Designing a nanobody against a treble clef zinc finger protein

Our target is a treble clef zinc finger domain-containing protein from Bacillus pseudomycoides, or possibly one domain of it: MKKSFYDWCIENNKEHFLAEWDHEQNEDLEIKEIGYGSNKNAWWIGRCNHQWISTIKNRVRGNGCPICYEANGRKIAQILFYEMKIISQSKSLFY

Our starting binder is a nanobody, numbered sequentially along its chain: QVQLQESGGGSVQAGGSLRLSCVASGSISSILLMDWYRQAPGKQRELVAGINIRGNTTYGDFVKGRFTISRDNAKNTVYLQMDSLKPEDTAVYYCAAVAEDDSGPVRNYWGHGTQVTVSS

A model of the two together, with the target as the first chain:
């Protein structure tokens, strides 16, 4: 994969994925250098006002906000908050 | 740094029309996406419309063909033509942009909002 997530979004009319990028939570990721097929997790804030975590590859493949795809948003939101807390505590495990 | 300023809000009777404008200014390298959001008191902010650098548009489901977003790249301005207005369209309307300034990374920018009030 030679193309960055940033460049891929521009070339594919997916600039709204750039709007969803949580710049504060993703400060250790470089949006202009990370590949659009990357398996690294990133934080997203959707136009739906939900937050979630998923890989860049999953977002590029069309997998969006899990809360909007599920009828039970409360259950999904609790799971996502728990997973994000665990990932924040173990950021060093990415290397 | 990018600044966004909305204008064109006001009061109108149901069935009427308004045209909102949002002007982007400041140290702008590129504006990748410009959106309109709205927020009524006690409600969550919701997407009304968006337009990217190539002119591709997106609309919220509630719009149902009543609103049209357009862009004048020469003026760094986006417009929202609102027709067939309903009382439930009453809200503060915000301009938002995904933009790259001359010296910084890409960021989200927000305007201060303009009030739209639709009377029955």
């Amino acid at each position: 994969m030679k193309k960055s997530f940033y460049d891929w979004c521009i070339e594919n009319n997916k600039e709204h994925f750039l709007a969803e990028w949580d710049h504060e939570q993703n400060e250790d990721l470089e949006i202009k250098e990370i590949g659009y097929g990357s398996n690294k997790n990133a934080w997203w804030i959707g136009r739906c006002n939900h937050q979630w975590i998923s890989t860049i590859k999953n977002r590029v493949r069309g997998n969006g906000c899990p809360i909007c795809y599920e009828a039970n948003g409360r259950k999904i939101a609790q799971i996502l908050f728990y997973e994000m807390k665990i990932i924040s505590q173990s950021k060093s495990l990415f290397y | 740094q990018v600044q966004l300023q909305e204008s064109g809000g006001g009061s109108v009777q149901a069935g009427g029309s308004l045209r909102l404008s949002c002007v982007a200014s400041g140290s702008i390298s590129s504006i990748l996406l410009m959106d309109w959001y709205r927020q009524a008191p006690g409600k969550q902010r919701e997407l009304v419309a968006g337009i990217n650098i190539r002119g591709n548009t997106t609309y919220g489901d509630f719009v149902k063909g009543r609103f049209t977003i357009s862009r004048d790249n020469a003026k760094n301005t986006v417009y929202l033509q609102m027709d067939s207005l309903k009382p439930e369209d009453t809200a503060v309307y915000y301009c938002a942009a995904v933009a790259e300034d001359d010296s910084g990374p890409v960021r989200n920018y927000w305007g201060h909002g303009t009030q739209v009030t639709v009377s029955s």

The site is largely helical. The target's Tyr6, Ile10, Glu11, Asn12, Glu15, His16, Leu18 and Ala19 lie in helices, and its Asn13, His23, Lys32 and Arg47 lie in loops. The nanobody meets this surface mainly through its binding loops, CDR1, CDR2 and CDR3. Every structure and outcome here is computed, and none rests on a binding measurement. In each round we compare a variant with the parent sequence, meaning the best design so far.

We begin in the binder's CDR3, with glutamine in place of Glu100, and predicted affinity stays about the same. The glutamate hydrogen-bonds to the target's Tyr6 and forms a salt bridge with its Lys32, while neutral glutamine only grazes Tyr6. The binder shifts, however, gaining contact with the target's Asn13, His16 and Ala19, which may offset the loss. We keep the parent sequence.

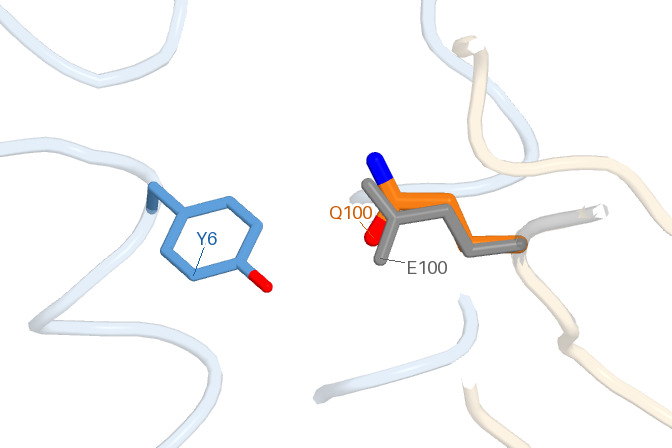
Glutamine in place of Glu100 near target Tyr6, with the old binder laid onto the new pose; the old side chain is gray, the new one orange and target residues blue. Only one of the repeated predictions is pictured each time, with dashes for its possible hydrogen bonds; some don't hold up in repeat predictions, and the text doesn't count them.

Round two puts isoleucine in place of Leu33 and threonine in place of Asp35, both in CDR1. The pair is predicted to impair binding. In the parent, Leu33 rests against the target's Glu15 and His16, and Asp35 forms a salt bridge with its Arg47. Threonine cannot supply that charge, but the variant has no reliable placement, and we cannot separate the two effects.

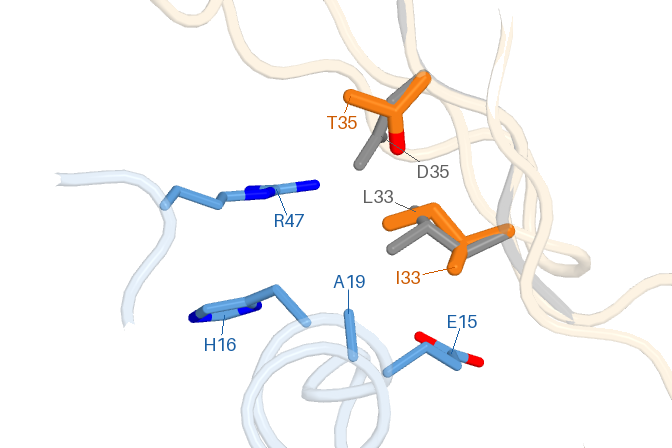
Isoleucine 33 and threonine 35, laid onto the parent's pose, with target Glu15, His16, Ala19 and Arg47.

Next comes phenylalanine in place of Leu33, by itself, and the variant underperforms in silico. The leucine's fit against the target's Glu15 and His16 gives way to an uncertain binding arrangement. Phenylalanine is also hydrophobic, so its larger, rigid ring may be the difficulty.

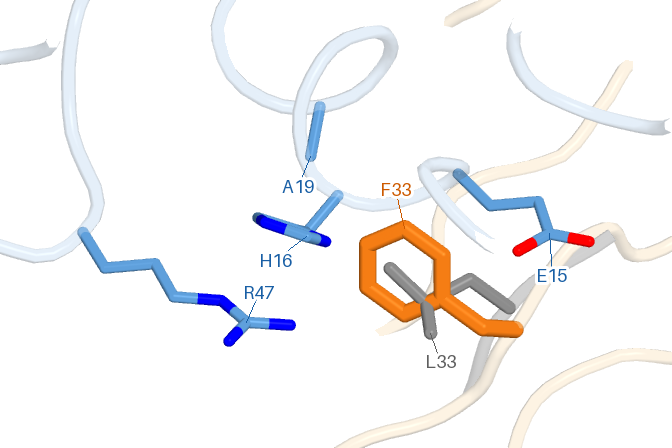
Phenylalanine in place of Leu33, with target Glu15, His16, Ala19 and Arg47.

Round four combines phenylalanine in place of Leu33 with isoleucine in place of Asn56, in CDR2. Predicted affinity decreases, and the complex is again poorly defined. Isoleucine cannot reproduce the asparagine's hydrogen bond to the target's Asn13. Since the phenylalanine is unfavorable alone, though, we learn little about position 56.

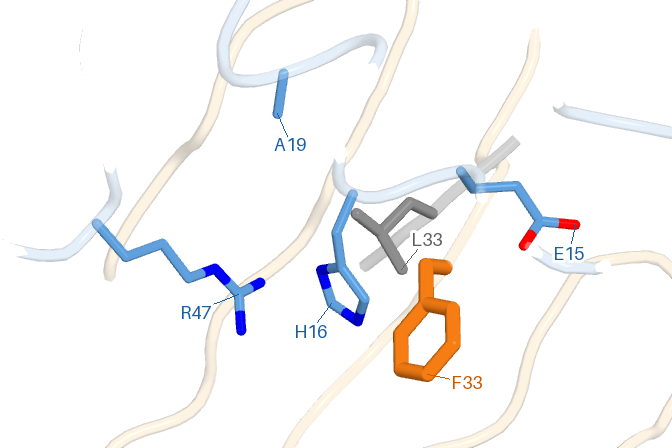
Phenylalanine in place of Leu33 in the double variant, with target Glu15, His16, Ala19 and Arg47.

With arginine in place of Asn52, in CDR2, the modelled interaction is essentially unchanged. The asparagine hydrogen-bonds to the target's Asn13 and Glu15. Arginine lies against both, bonding to the Asn13 backbone and forming a salt bridge with Glu15, while the binder's Arg54 gains a hydrogen bond to the target's Glu11 backbone. One polar network seems to replace another of similar worth, and the parent stays.

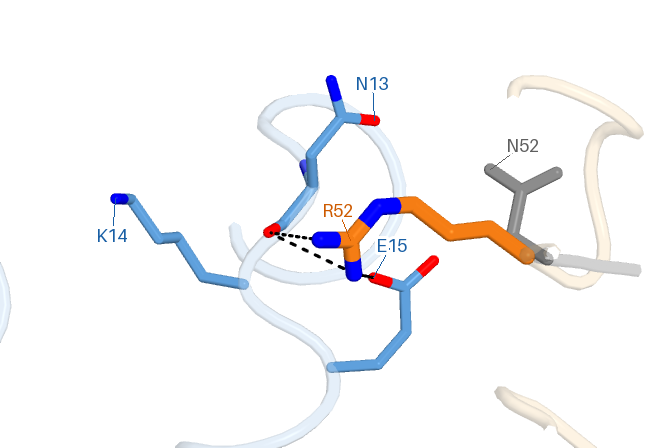
Arginine in place of Asn52, with target Asn13, Lys14 and Glu15 and the old binder laid onto the new pose.

Back in CDR1, we have isoleucine in place of Leu32 and tryptophan in place of Asp35. This variant is predicted to bind worse. Leu32 normally nestles against the target's Tyr6, Ile10 and Glu15. Isoleucine branches closer to the backbone, and tryptophan puts a bulky neutral ring where an acid faced the target's Arg47. Either could explain why no dependable pose emerges.

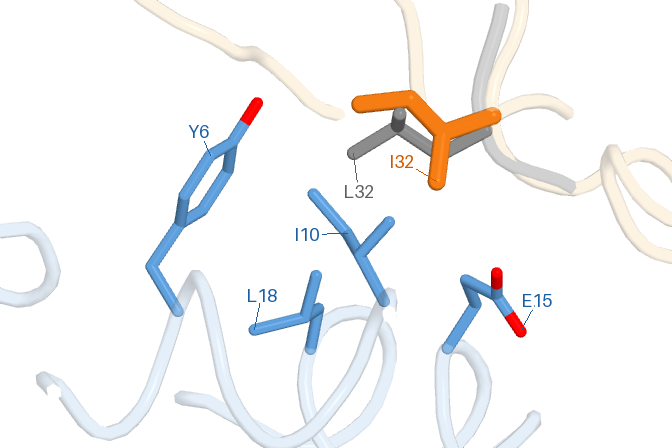
Isoleucine in place of Leu32, laid onto the parent's pose, with target Tyr6, Ile10, Glu15 and Leu18.

Round seven brings alanine in place of Asn52 and arginine in place of Glu100. The modelled interaction gets weaker, with no clear docking position. Alanine's side chain cannot hydrogen-bond to the target's Asn13 or Glu15, and arginine would bring positive charge toward its Lys32. Both are plausible causes, and neither is isolated here.

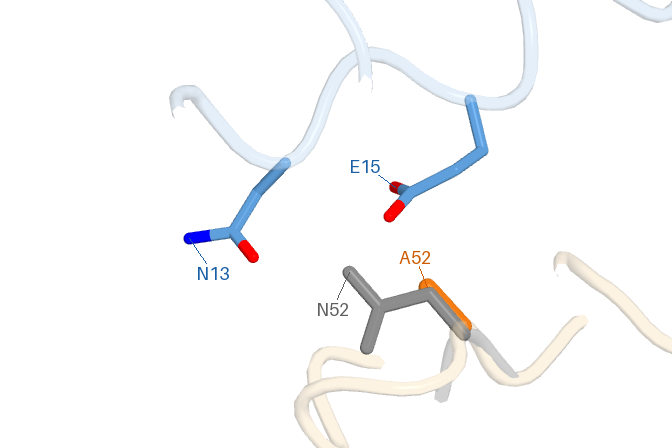
Alanine in place of Asn52, laid onto the parent's pose, with target Asn13 and Glu15.

Now take leucine in place of Asp35, alone. Predicted affinity decreases. Leucine resembles aspartate in shape but cannot form its salt bridge with the target's Arg47, and the binder's placement becomes uncertain. This suggests that the acid helps hold the parent's pose, and it may also account for the earlier variants that replace it.

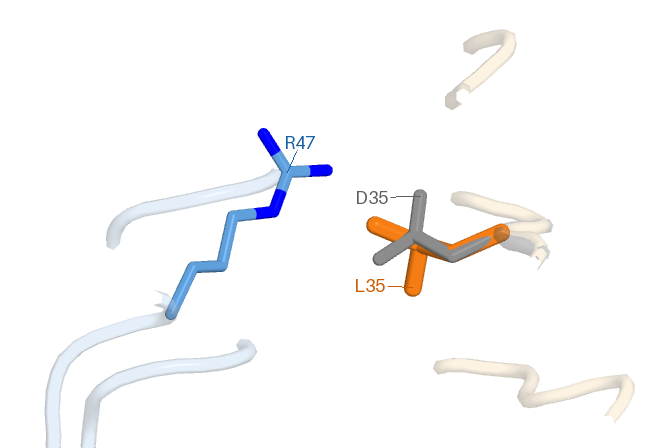
Leucine in place of Asp35, laid onto the parent's pose, with target Arg47.

Round nine puts serine in place of Thr58, in CDR2, and the variant performs about as well as the parent in silico. Threonine only brushes the target's Arg47, and serine, a methyl group smaller, makes no lasting contact. This peripheral position apparently has little to lose. We leave the parent as it is.

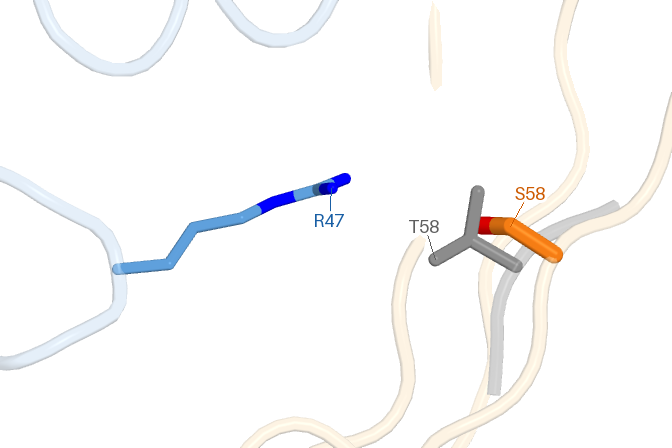
Serine in place of Thr58, with target Arg47.

Then we have phenylalanine in place of Leu32, together with isoleucine in place of Arg54 in CDR2. The combination is predicted to impair binding. Arg54 hydrogen-bonds to the target's Asn13 and Ile10 backbone and forms a salt bridge with Glu15, none of which an isoleucine side chain can do. But position 32 also grows, and the unresolved complex cannot tell us which matters more.

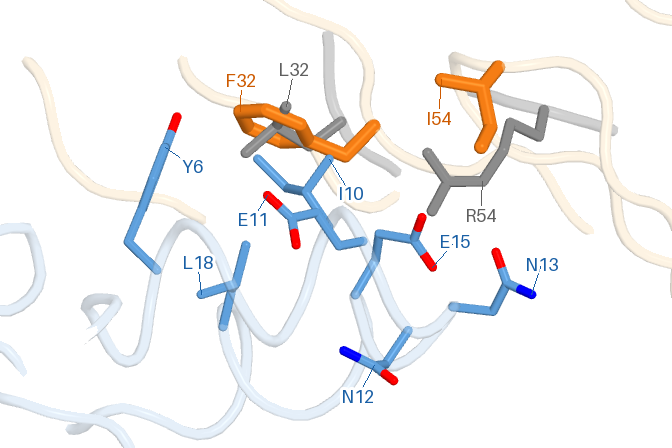
Phenylalanine 32 and isoleucine 54, with target Tyr6, Ile10, Glu11, Asn12, Asn13, Glu15 and Leu18.

Round eleven pairs phenylalanine in place of Leu32 with arginine in place of Asn56. It underperforms in silico and yields no trustworthy pose. A long, charged side chain replaces the short amide bonded to the target's Asn13. The phenylalanine, shared with the previous round, is a suspect too, although these pairs cannot establish that.

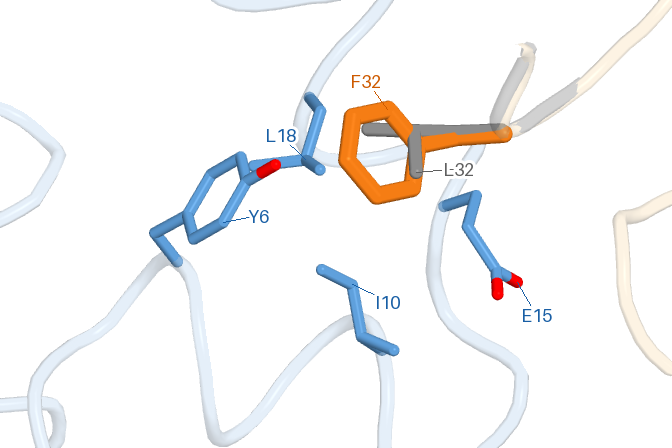
Phenylalanine in place of Leu32, laid onto the parent's pose, with target Tyr6, Ile10, Glu15 and Leu18.

With lysine in place of Asn52, the nanobody is predicted to bind worse, and its position on the target is unclear. Recall that arginine is tolerated here, so positive charge near the target's Glu15 is evidently not enough. Asparagine and arginine both end in flat hydrogen-bonding groups, which may span the target's Asn13 and Glu15 better than lysine's amine can.

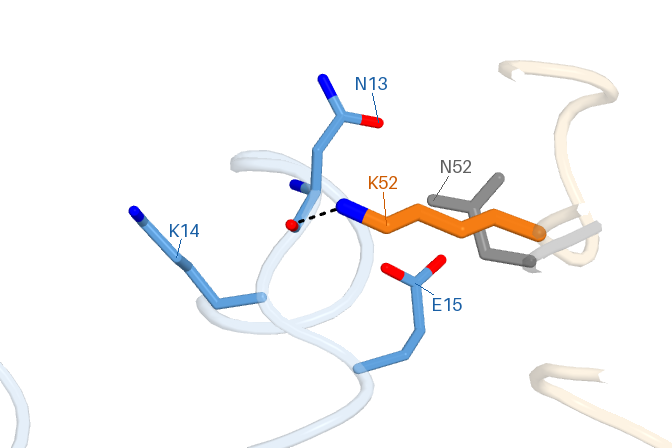
Lysine in place of Asn52, with target Asn13, Lys14 and Glu15.

Round thirteen changes CDR1, with alanine in place of Ser30 and tyrosine in place of Leu32. The modelled interaction gets weaker, and no convincing arrangement appears. Ser30 has no stable contact with the target, so crowding by tyrosine near the target's Tyr6 and Ile10 is the more direct explanation. An effect of alanine on loop shape remains possible.

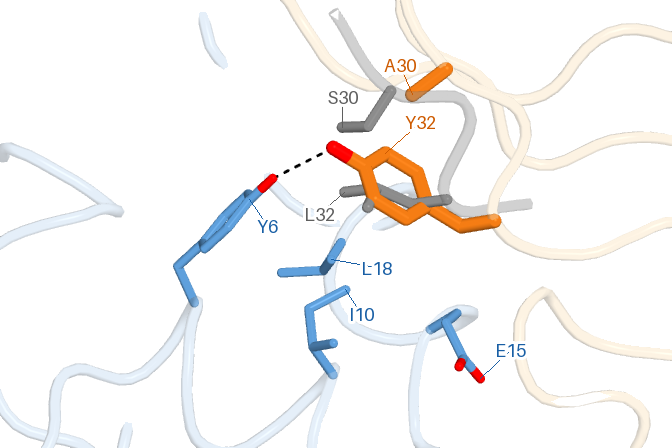
Alanine 30 and tyrosine 32, with target Tyr6, Ile10, Glu15 and Leu18.

Next are isoleucine in place of Asp35 and, in CDR3, tyrosine in place of Val106. Predicted affinity decreases, and the binding geometry is uncertain. The small valine sits against the target's Tyr6, where a ring might not fit. Yet losing the acid opposite the target's Arg47 could suffice, as the leucine substitution suggests.

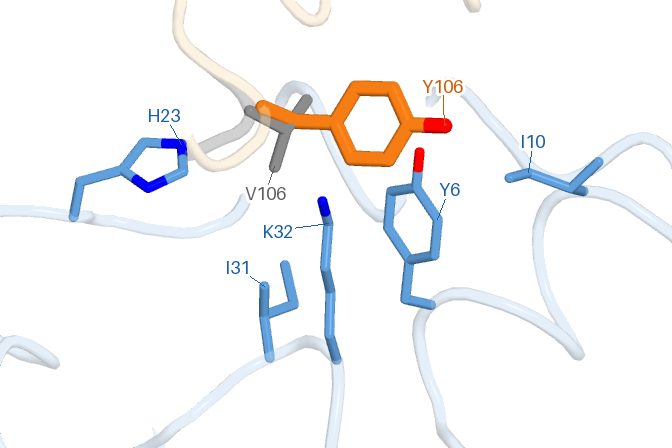
Tyrosine in place of Val106, laid onto the parent's pose, with target Tyr6, Ile10, His23, Ile31 and Lys32.

Round fifteen has glutamine in place of Arg54 and, in CDR3, histidine in place of Asn108. This variant is predicted to bind worse. Glutamine lacks arginine's reach and its charge for the target's Glu15, while histidine may disturb the asparagine's hydrogen bond to the target's Ala19 backbone. With the complex ill defined, we cannot assign the loss to either.

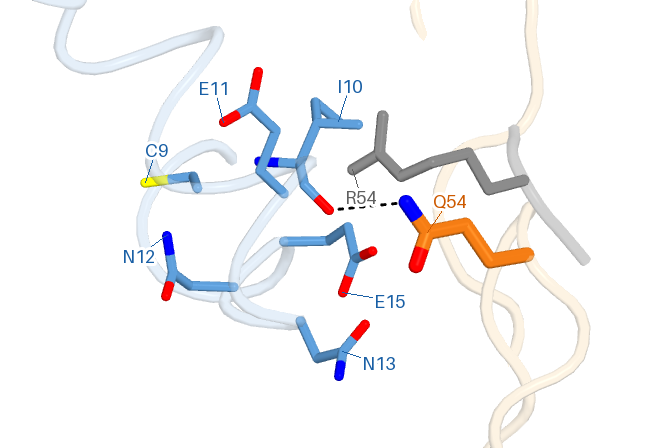
Glutamine in place of Arg54, with target Cys9, Ile10, Glu11, Asn12, Asn13 and Glu15.

Within CDR3, we now put aspartate in place of Glu100 and arginine in place of Pro105. Predicted affinity increases greatly. The shorter acid keeps the hydrogen bond to the target's Tyr6 and the salt bridge with its Lys32. Neither proline nor arginine at 105 touches the target consistently, but the binder's Val98 gains contact with the target's Leu18, and its Val106 with the target's His23.

Shortening the acid or removing proline's backbone constraint may let the loop settle more closely. That is an inference, and the credit belongs to the pair. Both substitutions enter the parent sequence.

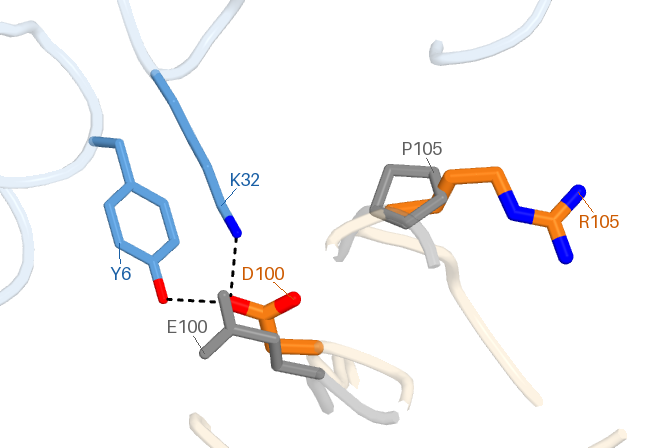
Aspartate 100 and arginine 105, with target Tyr6 and Lys32.

On this new parent, round seventeen tests phenylalanine in place of Leu32 alone. The modelled interaction gets much weaker. Leucine here lies against the target's Tyr6 and Glu15, and phenylalanine reaches these and Ile10 as well, so the contacts do not explain the loss. Perhaps the ring fits only with strain, which would agree with the earlier aromatic variants here. We keep the leucine.

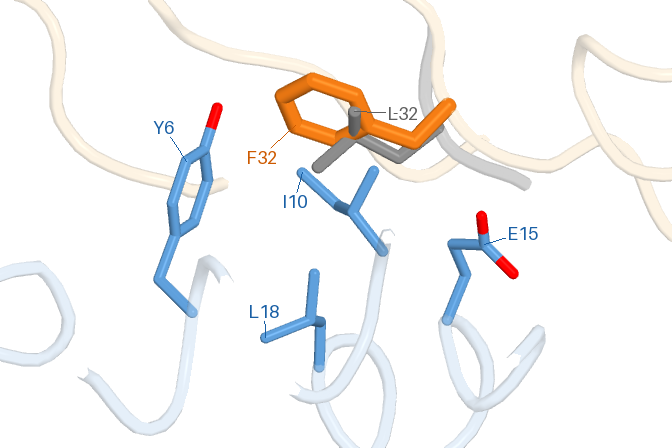
Phenylalanine in place of Leu32, with target Tyr6, Ile10, Glu15 and Leu18.

Round eighteen puts leucine in place of Asn108, and the variant outperforms the parent in silico. The asparagine touches the target's Ala19 and hydrogen-bonds to its backbone, whereas leucine leans on the target's Arg47, perhaps along the nonpolar part of that side chain. The whole binder shifts, bringing its Arg54 against the target's Ile10 and Glu11, and its Val98 against Glu15.

The move has costs. The binder's Asp35 and framework Leu47 lose their hold on the target's Arg47, and its framework Arg45 loses a backbone hydrogen bond to the target's Asn49. The new packing apparently outweighs them, and we carry the leucine forward.

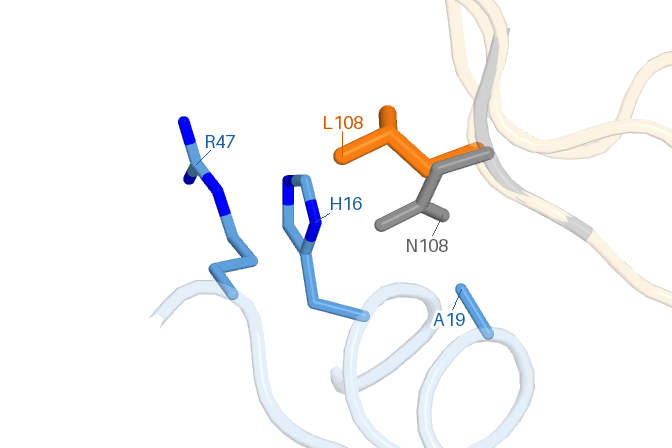
Leucine in place of Asn108, with target His16, Ala19 and Arg47 and the old binder laid onto the new pose.

The best design overall therefore carries Asp100, Arg105 and Leu108. It is predicted to bind far better than the starting nanobody, though its modelled interface is only moderately certain.

Here is its sequence: QVQLQESGGGSVQAGGSLRLSCVASGSISSILLMDWYRQAPGKQRELVAGINIRGNTTYGDFVKGRFTISRDNAKNTVYLQMDSLKPEDTAVYYCAAVADDDSGRVRLYWGHGTQVTVSS

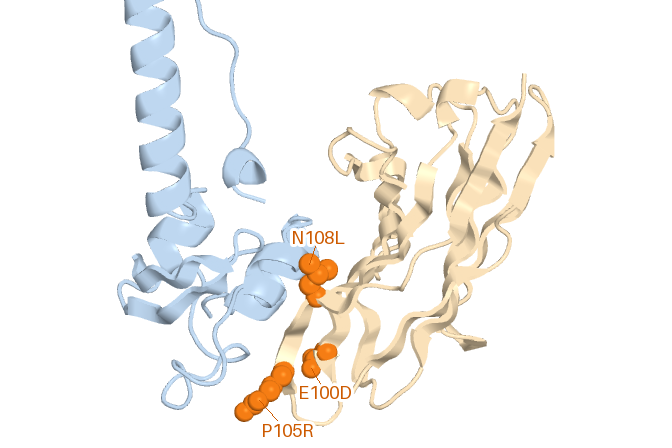
The whole final complex, with the target pale blue, the binder pale orange and side chains that differ from the start as orange spheres.

So what does this target want? The predictions favor leucines at binder positions 32 and 33, against the target's Tyr6, Ile10, Glu15 and His16. Beside them, they favor hydrogen-bonding side chains in CDR2. Asn52 engages the target's Asn13 and Glu15, with arginine a comparable alternative, and Arg54 reaches Asn13 and the backbone of Ile10 and Glu11, though it is never changed alone.

In CDR3, the predictions favor Asp100, facing the target's Tyr6 and Lys32, together with Arg105, which in the final complex rests on the target's His23. Aliphatic side chains complete the interface: Val98 against the target's Glu15, His16 and Ala19, Val106 against its Leu18, and Leu108 against its Arg47.

The predictions argue against aromatic rings at 32 and 33, and against lysine at 52. Every variant replacing Asp35 also underperforms in silico, but all are built on the starting design, and the final pose does without that salt bridge. Here, the fit of the whole interface appears to matter more than preserving each contact.